Substitutions in a minibinder against a TraR/DksA family transcriptional regulator

The target is a TraR/DksA family transcriptional regulator from an unclassified member of the Parcubacteria group.

Target sequence: MITIEQKKELKSKLEQELIALEKELDSFTKEIQTTPGGHESYVENSEEISQEDQAQVSEEYGRRKALEAVLEKRLEEIQTAIAGINSKKYGLCSRCSTPIPIERLLINPAAATCIQCAK

Starting binder sequence: QSTITKKEFQDLMRKYDPELLAEDGPSLSVIFFRVLREMAKRGYSAVAIQQAYSFLEFYEGYILEKILRSR

Predicted starting complex, target first:
């Protein structure tokens, strides 16, 4: 059972989590832009770069894109939960419709499944 | 490090258990993202980073049980 008071607390946690995660994304984006591997330079794209260095730069780029994609997916989940916080369905498992335990929601207010369906 | 197992991911997250259990500690999402950045620094592949997201809910189950038992 999720009380009105508990929904208010969970919404606050979601909003705080959104803000904190957006800051992490901004910090991560700025780190890429200011590191030697985060920008293509005219000189760095010349014949100065060996085949091994080019492969390492390509792999690093792929890892950074994966980080960004995962973070953006998590942001979308948080935003969806905020948008639905006042819904009668909030806090119900999307798979089986049973109530998600409050202790699970306090850790992860964007949780969409109960413990059993998550397993 | 072309992939990561669920156990390997759990071990990385567990280093941050005290922070997650603290009243004013960072949220689960912040800890998770920091673990992903740590994986990237250790040379895990893009595939392994994407796999870690699928393992997050298993860590959630683990930490929930730990919180309940700490009572």
């Amino acid at each position: 059972m999720i009380t009105i008071e508990q929904k208010k607390e969970l919404k606050s946690k979601l909003e705080q989590e959104l803000i904190a995660l957006e800051k992490e994304l901004d910090s991560f984006t700025k780190e890429i832009q200011t590191t030697p591997g985060g920008h293509e330079s005219y000189v760095e794209n010349s014949e100065e770069i060996s085949q091994e260095d080019q492969a390492q730069v390509s792999e690093e780029y792929g890892r950074r894109k994966a980080l960004e994609a995962v973070l953006e997916k998590r942001l979308e989940e948080i935003q969806t939960a905020i948008a639905g916080i006042n819904s009668k369905k909030y806090g119900l498992c999307s798979r089986c419709s049973t109530p998600i335990p409050i202790e699970r929601l306090l850790i992860n207010p964007a949780a969409a499944t109960c413990i059993q369906c998550a397993k | 490090q072309s992939t990561i197992t669920k156990k390997e991911f759990q071990d990385l997250m567990r280093k941050y258990d005290p922070e997650l259990l603290a009243e004013d500690g960072p949220s689960l999402s912040v800890i998770f993202f920091r673990v992903l950045r740590e994986m990237a620094k250790r040379g895990y592949s893009a595939v392994a980073i994407q796999q870690a997201y699928s393992f997050l809910e298993f860590y959630e189950g683990y930490i929930l049980e730990k919180i309940l038992r700490s009572r």

All structures and binding effects described here are computed predictions, not measurements.

1. Val30Tyr/Leu36Phe/Ala46Phe is predicted to bind much more weakly than the starting design, which remains the baseline. Val30 rests against target Ala20 and Glu24, whereas Tyr30 only grazes Glu24. Phe36 keeps the leucine's partners, target Leu67 and Val70, and position 46 shifts from target Gly62 to Ala66. The aromatic rings may be too bulky for this helical surface, but their effects cannot be separated.

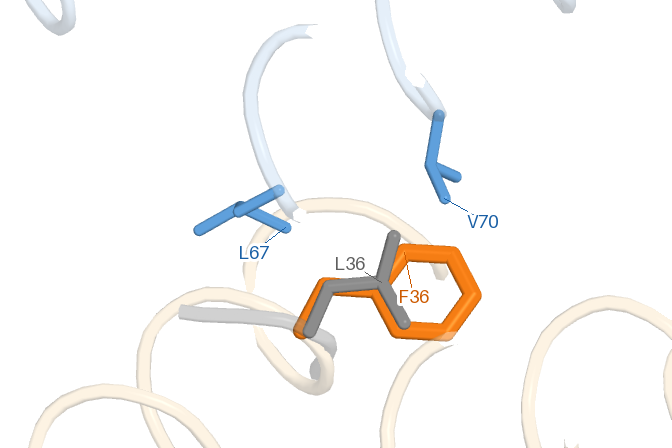
Leu36Phe, with the old side chain in gray, the new one in orange, and target Leu67 and Val70 in blue. Here and below, any dashes link polar atoms that lie close in one sampled model; the text follows the consensus of the predictions, so the two can differ.

2. Leu64Ala is expected to leave binding about the same and is not retained. Leu64, in binder helix 3, lies against target Glu103, Arg104, Ile107 and Ile115, while alanine reaches only Glu103. The lost packing apparently contributes little.

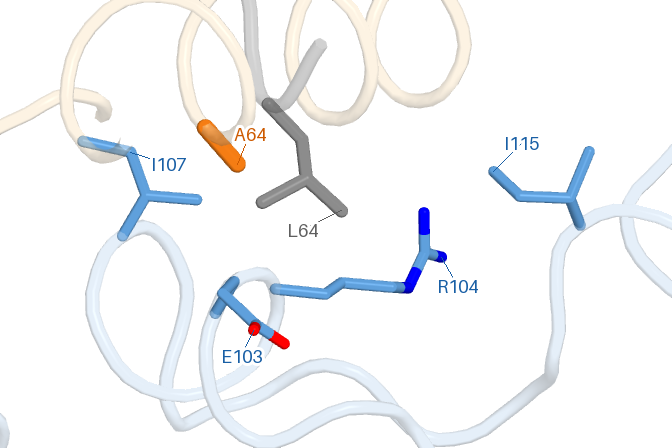
Leu64Ala beside target Glu103, Arg104, Ile107 and Ile115.

3. Ser29Pro/Glu57Gln/Glu60Met is expected to hurt binding greatly and is discarded. Ser29, in helix 2, hydrogen-bonds to target Glu17 and Arg74; proline, lacking both a hydroxyl and a backbone NH, merely touches them. Met60 gives up a salt bridge to target Arg104 and a hydrogen bond to Asn108, while Gln57 stays against target Ala118. The lost polar bonds are a likely cause.

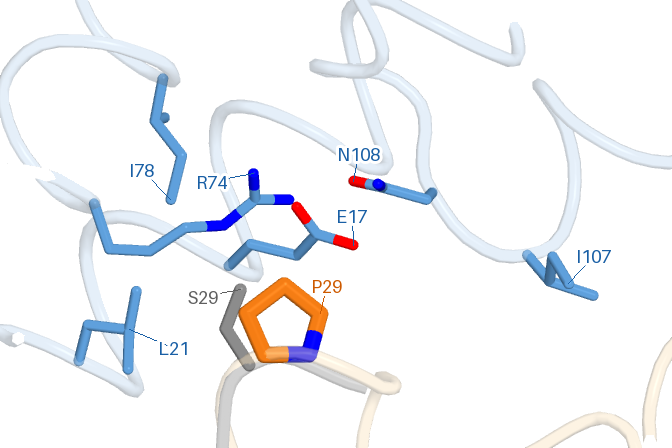
Ser29Pro near target Glu17, Leu21 and Arg74.

4. Phe32Asn/Arg34Pro/Tyr53Ile is predicted to bind far more weakly, so the baseline stands. Originally, Phe32 and Tyr53 cover target Val70, Tyr53 hydrogen-bonds to target Glu77, and Arg34 pairs with target Glu24. The new design cannot be placed reliably on the target, leaving its contacts unknown. Proline may disrupt helix 2, and losing the aromatic rings could add to the cost.

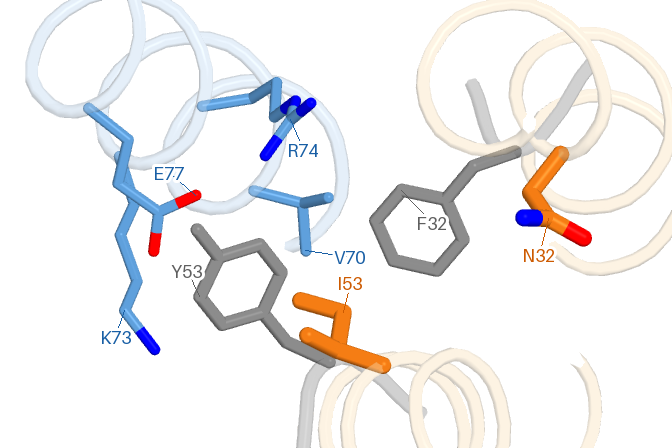
Tyr53Ile and Phe32Asn with target Val70, Lys73, Arg74 and Glu77.

5. Ser27Thr/Ala40Glu/Ile67Ala makes little difference to predicted binding and is not carried forward. Thr27, in a loop, gains a hydrogen bond to target Glu17, and Glu40 forms a salt bridge with target Arg64. However, Ala67 nearly loses contact with target Ile107, and binder Val30 and Arg34 disengage from target Glu24. Gains and losses may cancel.

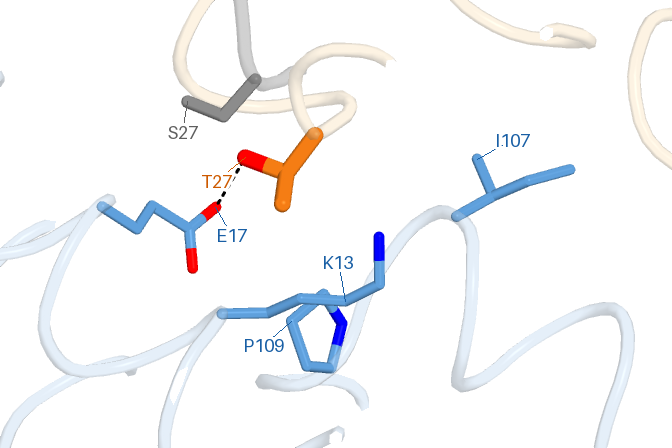
Ser27Thr among target Lys13, Glu17, Ile107 and Pro109.

6. Ala40Leu is expected to help, and this design becomes the baseline. Alanine, in helix 2, scarcely reaches target Arg63 and Leu67. Leucine nestles among target Phe28, Arg63, Arg64 and Leu67, and binder residues 40 and 44 gain backbone hydrogen bonds with Arg63. Filling a site lined by nonpolar side chains and arginine stems probably outweighs the salt bridges that Arg34 and Arg37 lose with target Glu24.

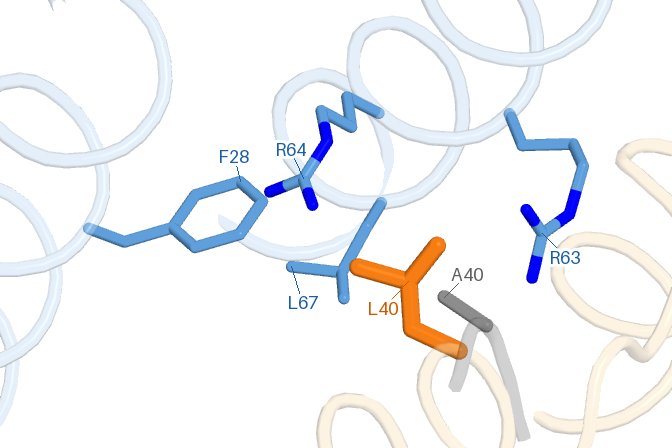
Ala40Leu with target Phe28, Arg63, Arg64 and Leu67.

7. With Tyr53Leu, the design is predicted to bind more weakly, and tyrosine is kept. From helix 3, Tyr53 spans target Val70, Lys73 and Arg74 and hydrogen-bonds to Glu77. Leucine retains only Val70, suggesting that hydrophobicity alone cannot replace the ring's reach and its hydroxyl.

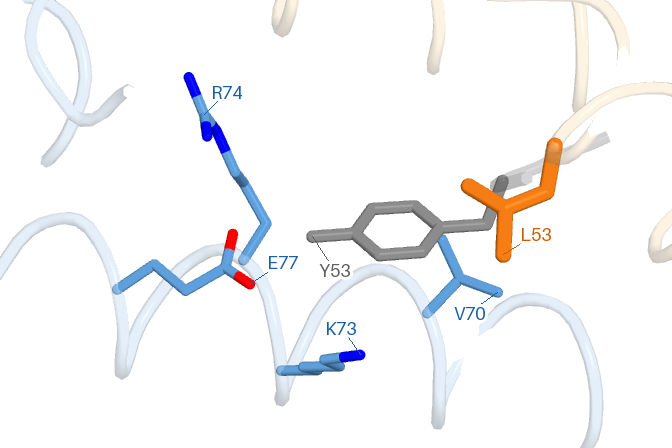
Tyr53Leu facing target Val70, Lys73, Arg74 and Glu77.

8. Phe33Lys/Ile49Met/Leu68Glu is expected to hurt substantially and is dropped. Lys33 forms a salt bridge with target Glu24 but loses the ring's contacts with Phe28 and Leu67. Met49 no longer meets target Arg63, and Glu68 puts a negative charge beside target Glu103, where leucine lay. Binder Ser29 also loses its backbone hydrogen bond to target Glu17. Repulsion and poorer packing may both contribute.

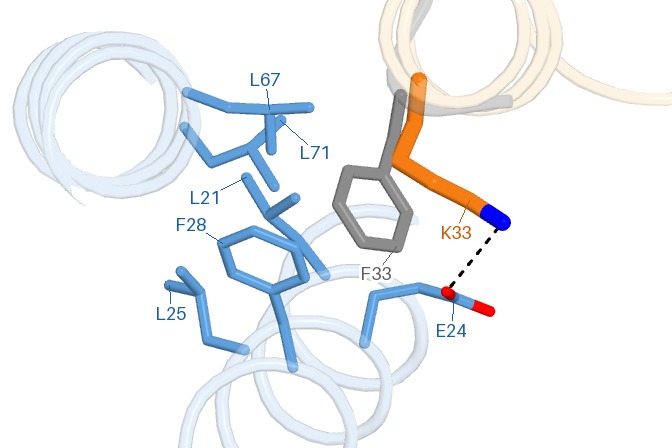
Phe33Lys near target Glu24, Phe28, Leu67 and Leu71.

9. Much weaker binding is predicted for Phe33Tyr/Arg37Pro/Glu57Arg, leaving the baseline unchanged. Tyr33 moves from target Glu24, Phe28 and Leu67 toward Glu17, Leu21 and Arg74. Pro37 forfeits arginine's contact with target Phe28 and its salt bridge to Glu31, and may distort helix 2. Position 57 leaves target Ala118 and brings a positive charge near Arg104. Any of these could be responsible.

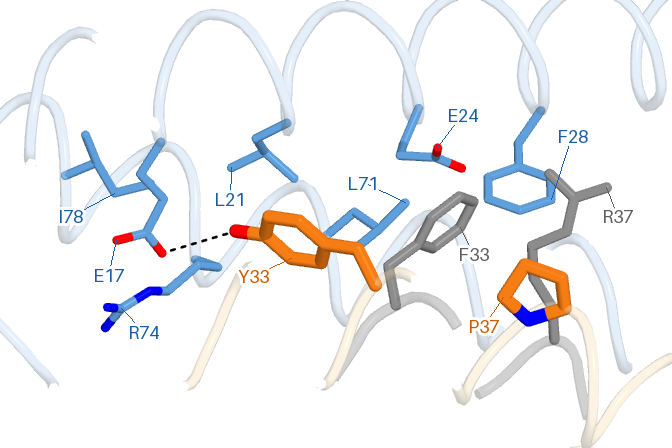
Phe33Tyr and Arg37Pro with target Glu17, Leu21, Glu24, Phe28, Leu71 and Arg74.

10. Leu68Arg is expected to hurt binding and is not adopted. Leu68, late in helix 3, leans on target Glu103. Arginine could in principle pair with that carboxylate, but it makes no lasting target contact, so packing seems to be lost without an electrostatic return.

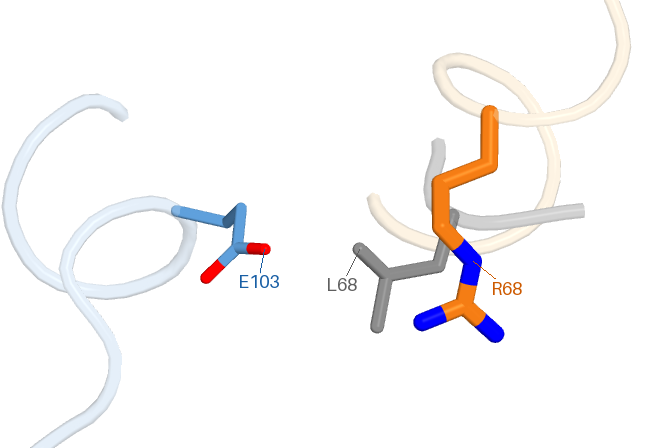
Leu68Arg and target Glu103.

11. Arg37Lys/Leu40Gly/Ser45Arg is predicted to bind more weakly and is set aside. Lys37 trades target Phe28 and Glu31 for a salt bridge with Glu24, while Gly40 keeps only a faint contact with target Arg63. In the loop, Arg45 gains a salt bridge to target Glu59. The result fits a need for bulk at position 40, although this design does not isolate it.

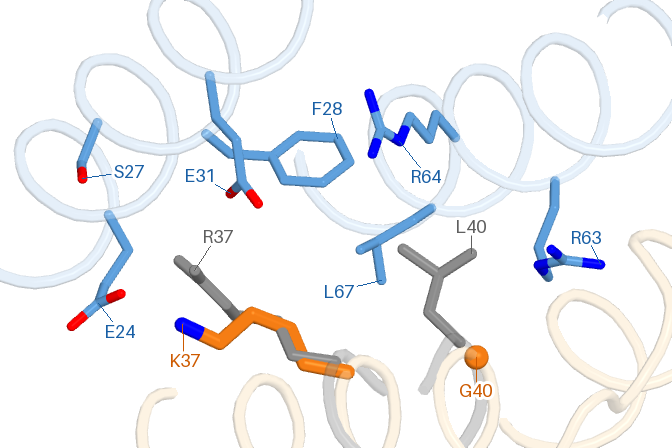
Leu40Gly and Arg37Lys with target Glu24, Phe28, Glu31, Arg63, Arg64 and Leu67.

12. Ala46Phe alone is expected to hurt greatly, so alanine stays. This helix 3 position exchanges target Arg63 for Ala66, and binder Arg37 regains its salt bridge with target Glu24. These contacts do not explain so large a penalty; there may be too little room for a ring.

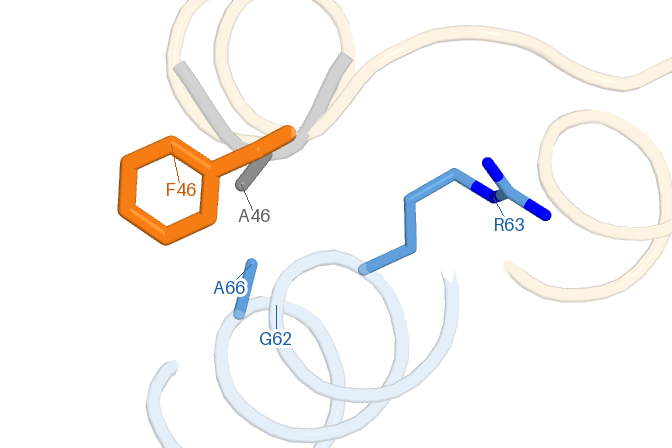
Ala46Phe beside target Gly62, Arg63 and Ala66.

13. The Phe32Leu/Ile49Ser/Glu60Arg design is predicted to bind far more weakly and is discarded. Leu32 loses target Val70, and Ser49 gives up isoleucine's packing against target Arg63, Ala66 and Leu67. Arg60 loses the salt bridge to target Arg104 and approaches the similarly charged Arg74. Binder Glu57 pairs with Arg104 instead, apparently without making up the difference.

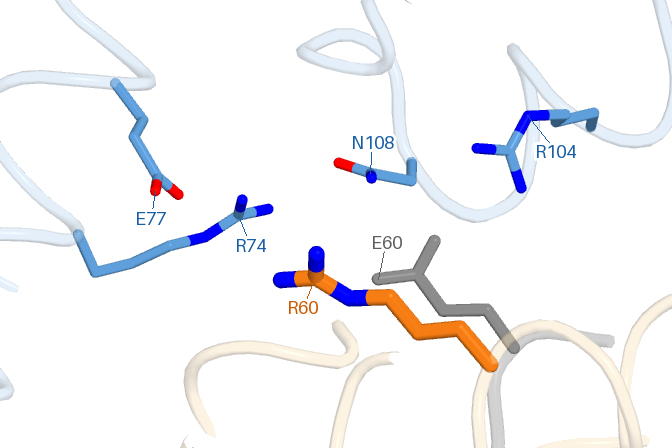
Glu60Arg near target Arg74, Glu77, Arg104 and Asn108.

14. Leu28Lys is expected to hurt, and the baseline holds. At the start of helix 2, leucine touches target Asn108, whereas lysine lies against Ile107. Some contacts form elsewhere, but binder Tyr44 loses its backbone hydrogen bond with target Arg63, and Leu68 parts from target Glu103. A small shift of the whole binder may be the cause.

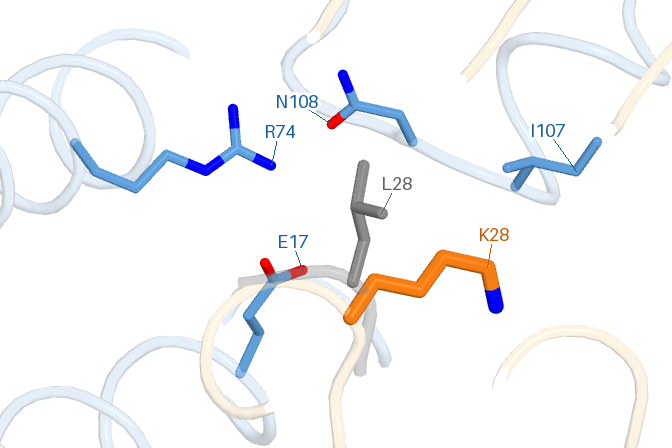
Leu28Lys with target Glu17, Arg74, Ile107 and Asn108.

15. Val30Met is predicted to bind more tightly and becomes the baseline, with Leu40 retained. Valine only brushes target Ala20, while methionine settles against both Ala20 and Glu24. Its longer, flexible chain plausibly bridges the gap between the helices, even as binder Ile63 and Leu64 lose contact with target Ile107.

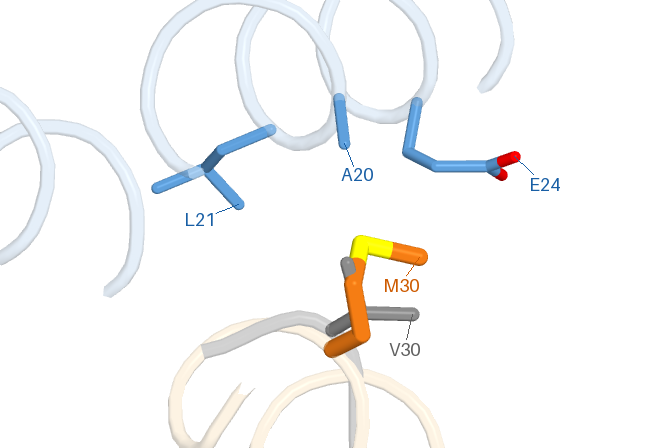
Val30Met opposite target Ala20, Leu21 and Glu24.

16. Phe33Ser/Gly61Ala/Arg71Gln is expected to help, and all three substitutions enter the baseline. Ser33 gives up target Phe28 and Leu67 but keeps Leu71 and hydrogen-bonds to Glu24, with which binder Arg37 again forms a salt bridge. Ala61 sits against target Ile115, which glycine hardly reached, and may stabilize helix 3. The terminal Gln71 just reaches target Glu103, whereas arginine had no stable partner. No single substitution can be credited.

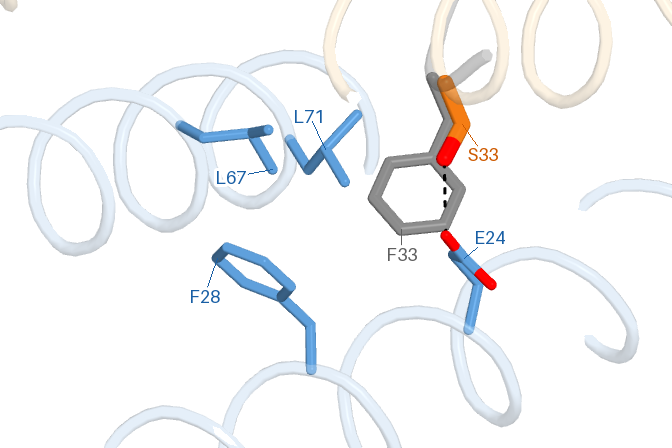
Phe33Ser among target Glu24, Phe28, Leu67 and Leu71.

17. Ser27Gln/Leu36Tyr/Ala46Leu is predicted to bind much more weakly and is not kept. Gln27 adds a hydrogen bond to target Gln16, but Tyr36 loses leucine's contact with target Leu71, as does binder Ser33. Leu46 presses on target Gly62 and Ala66, which alanine only skims. Crowding at position 46 would agree with design 12, though tyrosine may also fit poorly in its nonpolar site.

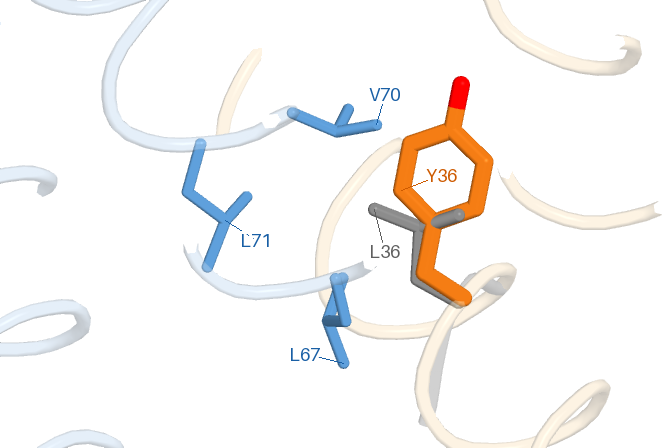
Leu36Tyr beside target Leu67, Val70 and Leu71.

18. Predicted binding is essentially unchanged by Glu57Ile, and glutamate is retained. Both side chains rest on target Ala118, suggesting that this contact does not depend on charge.

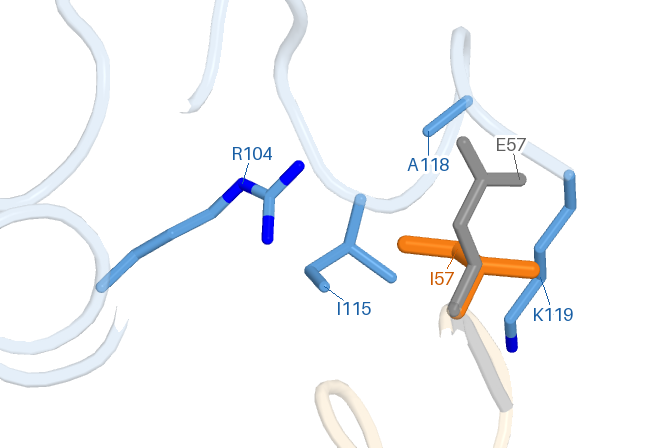
Glu57Ile near target Arg104, Ile115, Ala118 and Lys119.

The best design overall is design 16, which carries Val30Met/Phe33Ser/Ala40Leu/Gly61Ala/Arg71Gln. It is predicted to bind far more tightly than the starting design, and its interface is modelled with confidence.

Final binder sequence: QSTITKKEFQDLMRKYDPELLAEDGPSLSMIFSRVLREMLKRGYSAVAIQQAYSFLEFYEAYILEKILRSQ

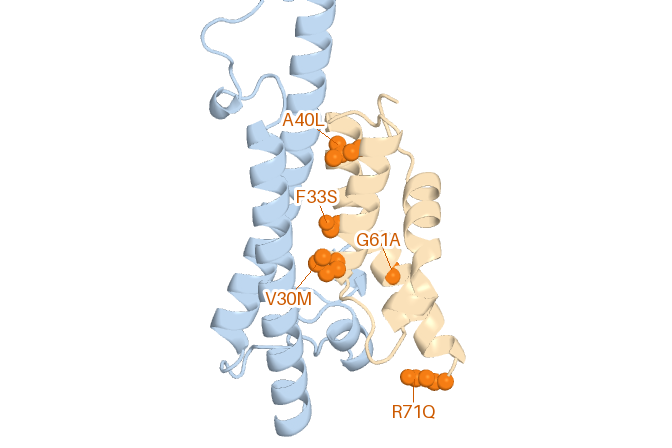
The final complex, with the target in pale blue, the binder in pale orange, and side chains that differ from the start as orange spheres.

The predictions favor a binder whose helices 2 and 3 cover the target's helical face with well-fitted nonpolar side chains. Single substitutions give the clearest support for Leu40 beside target Phe28 and Leu67, Met30 against target Ala20 and Glu24, and Tyr53 reaching from target Val70 to Glu77. They also favor leucine over the basic residues tried at binder positions 28 and 68, and alanine over phenylalanine at 46.

Less directly, combined substitutions favor keeping binder Phe32, Leu36 and Ile49 over target Leu67 and Val70. The same holds for the polar links from Ser29 to target Glu17 and Arg74, from Arg37 to target Glu24 and Glu31, and from Glu60 to target Arg104 and Asn108. Binder position 33 can be small and polar, at least alongside Ala61 and Gln71, while 57 tolerates isoleucine and 64 alanine. The predictions disfavor bulk at position 46, and designs that put proline in helix 2 or bring like charges near target Arg74, Glu103 or Arg104.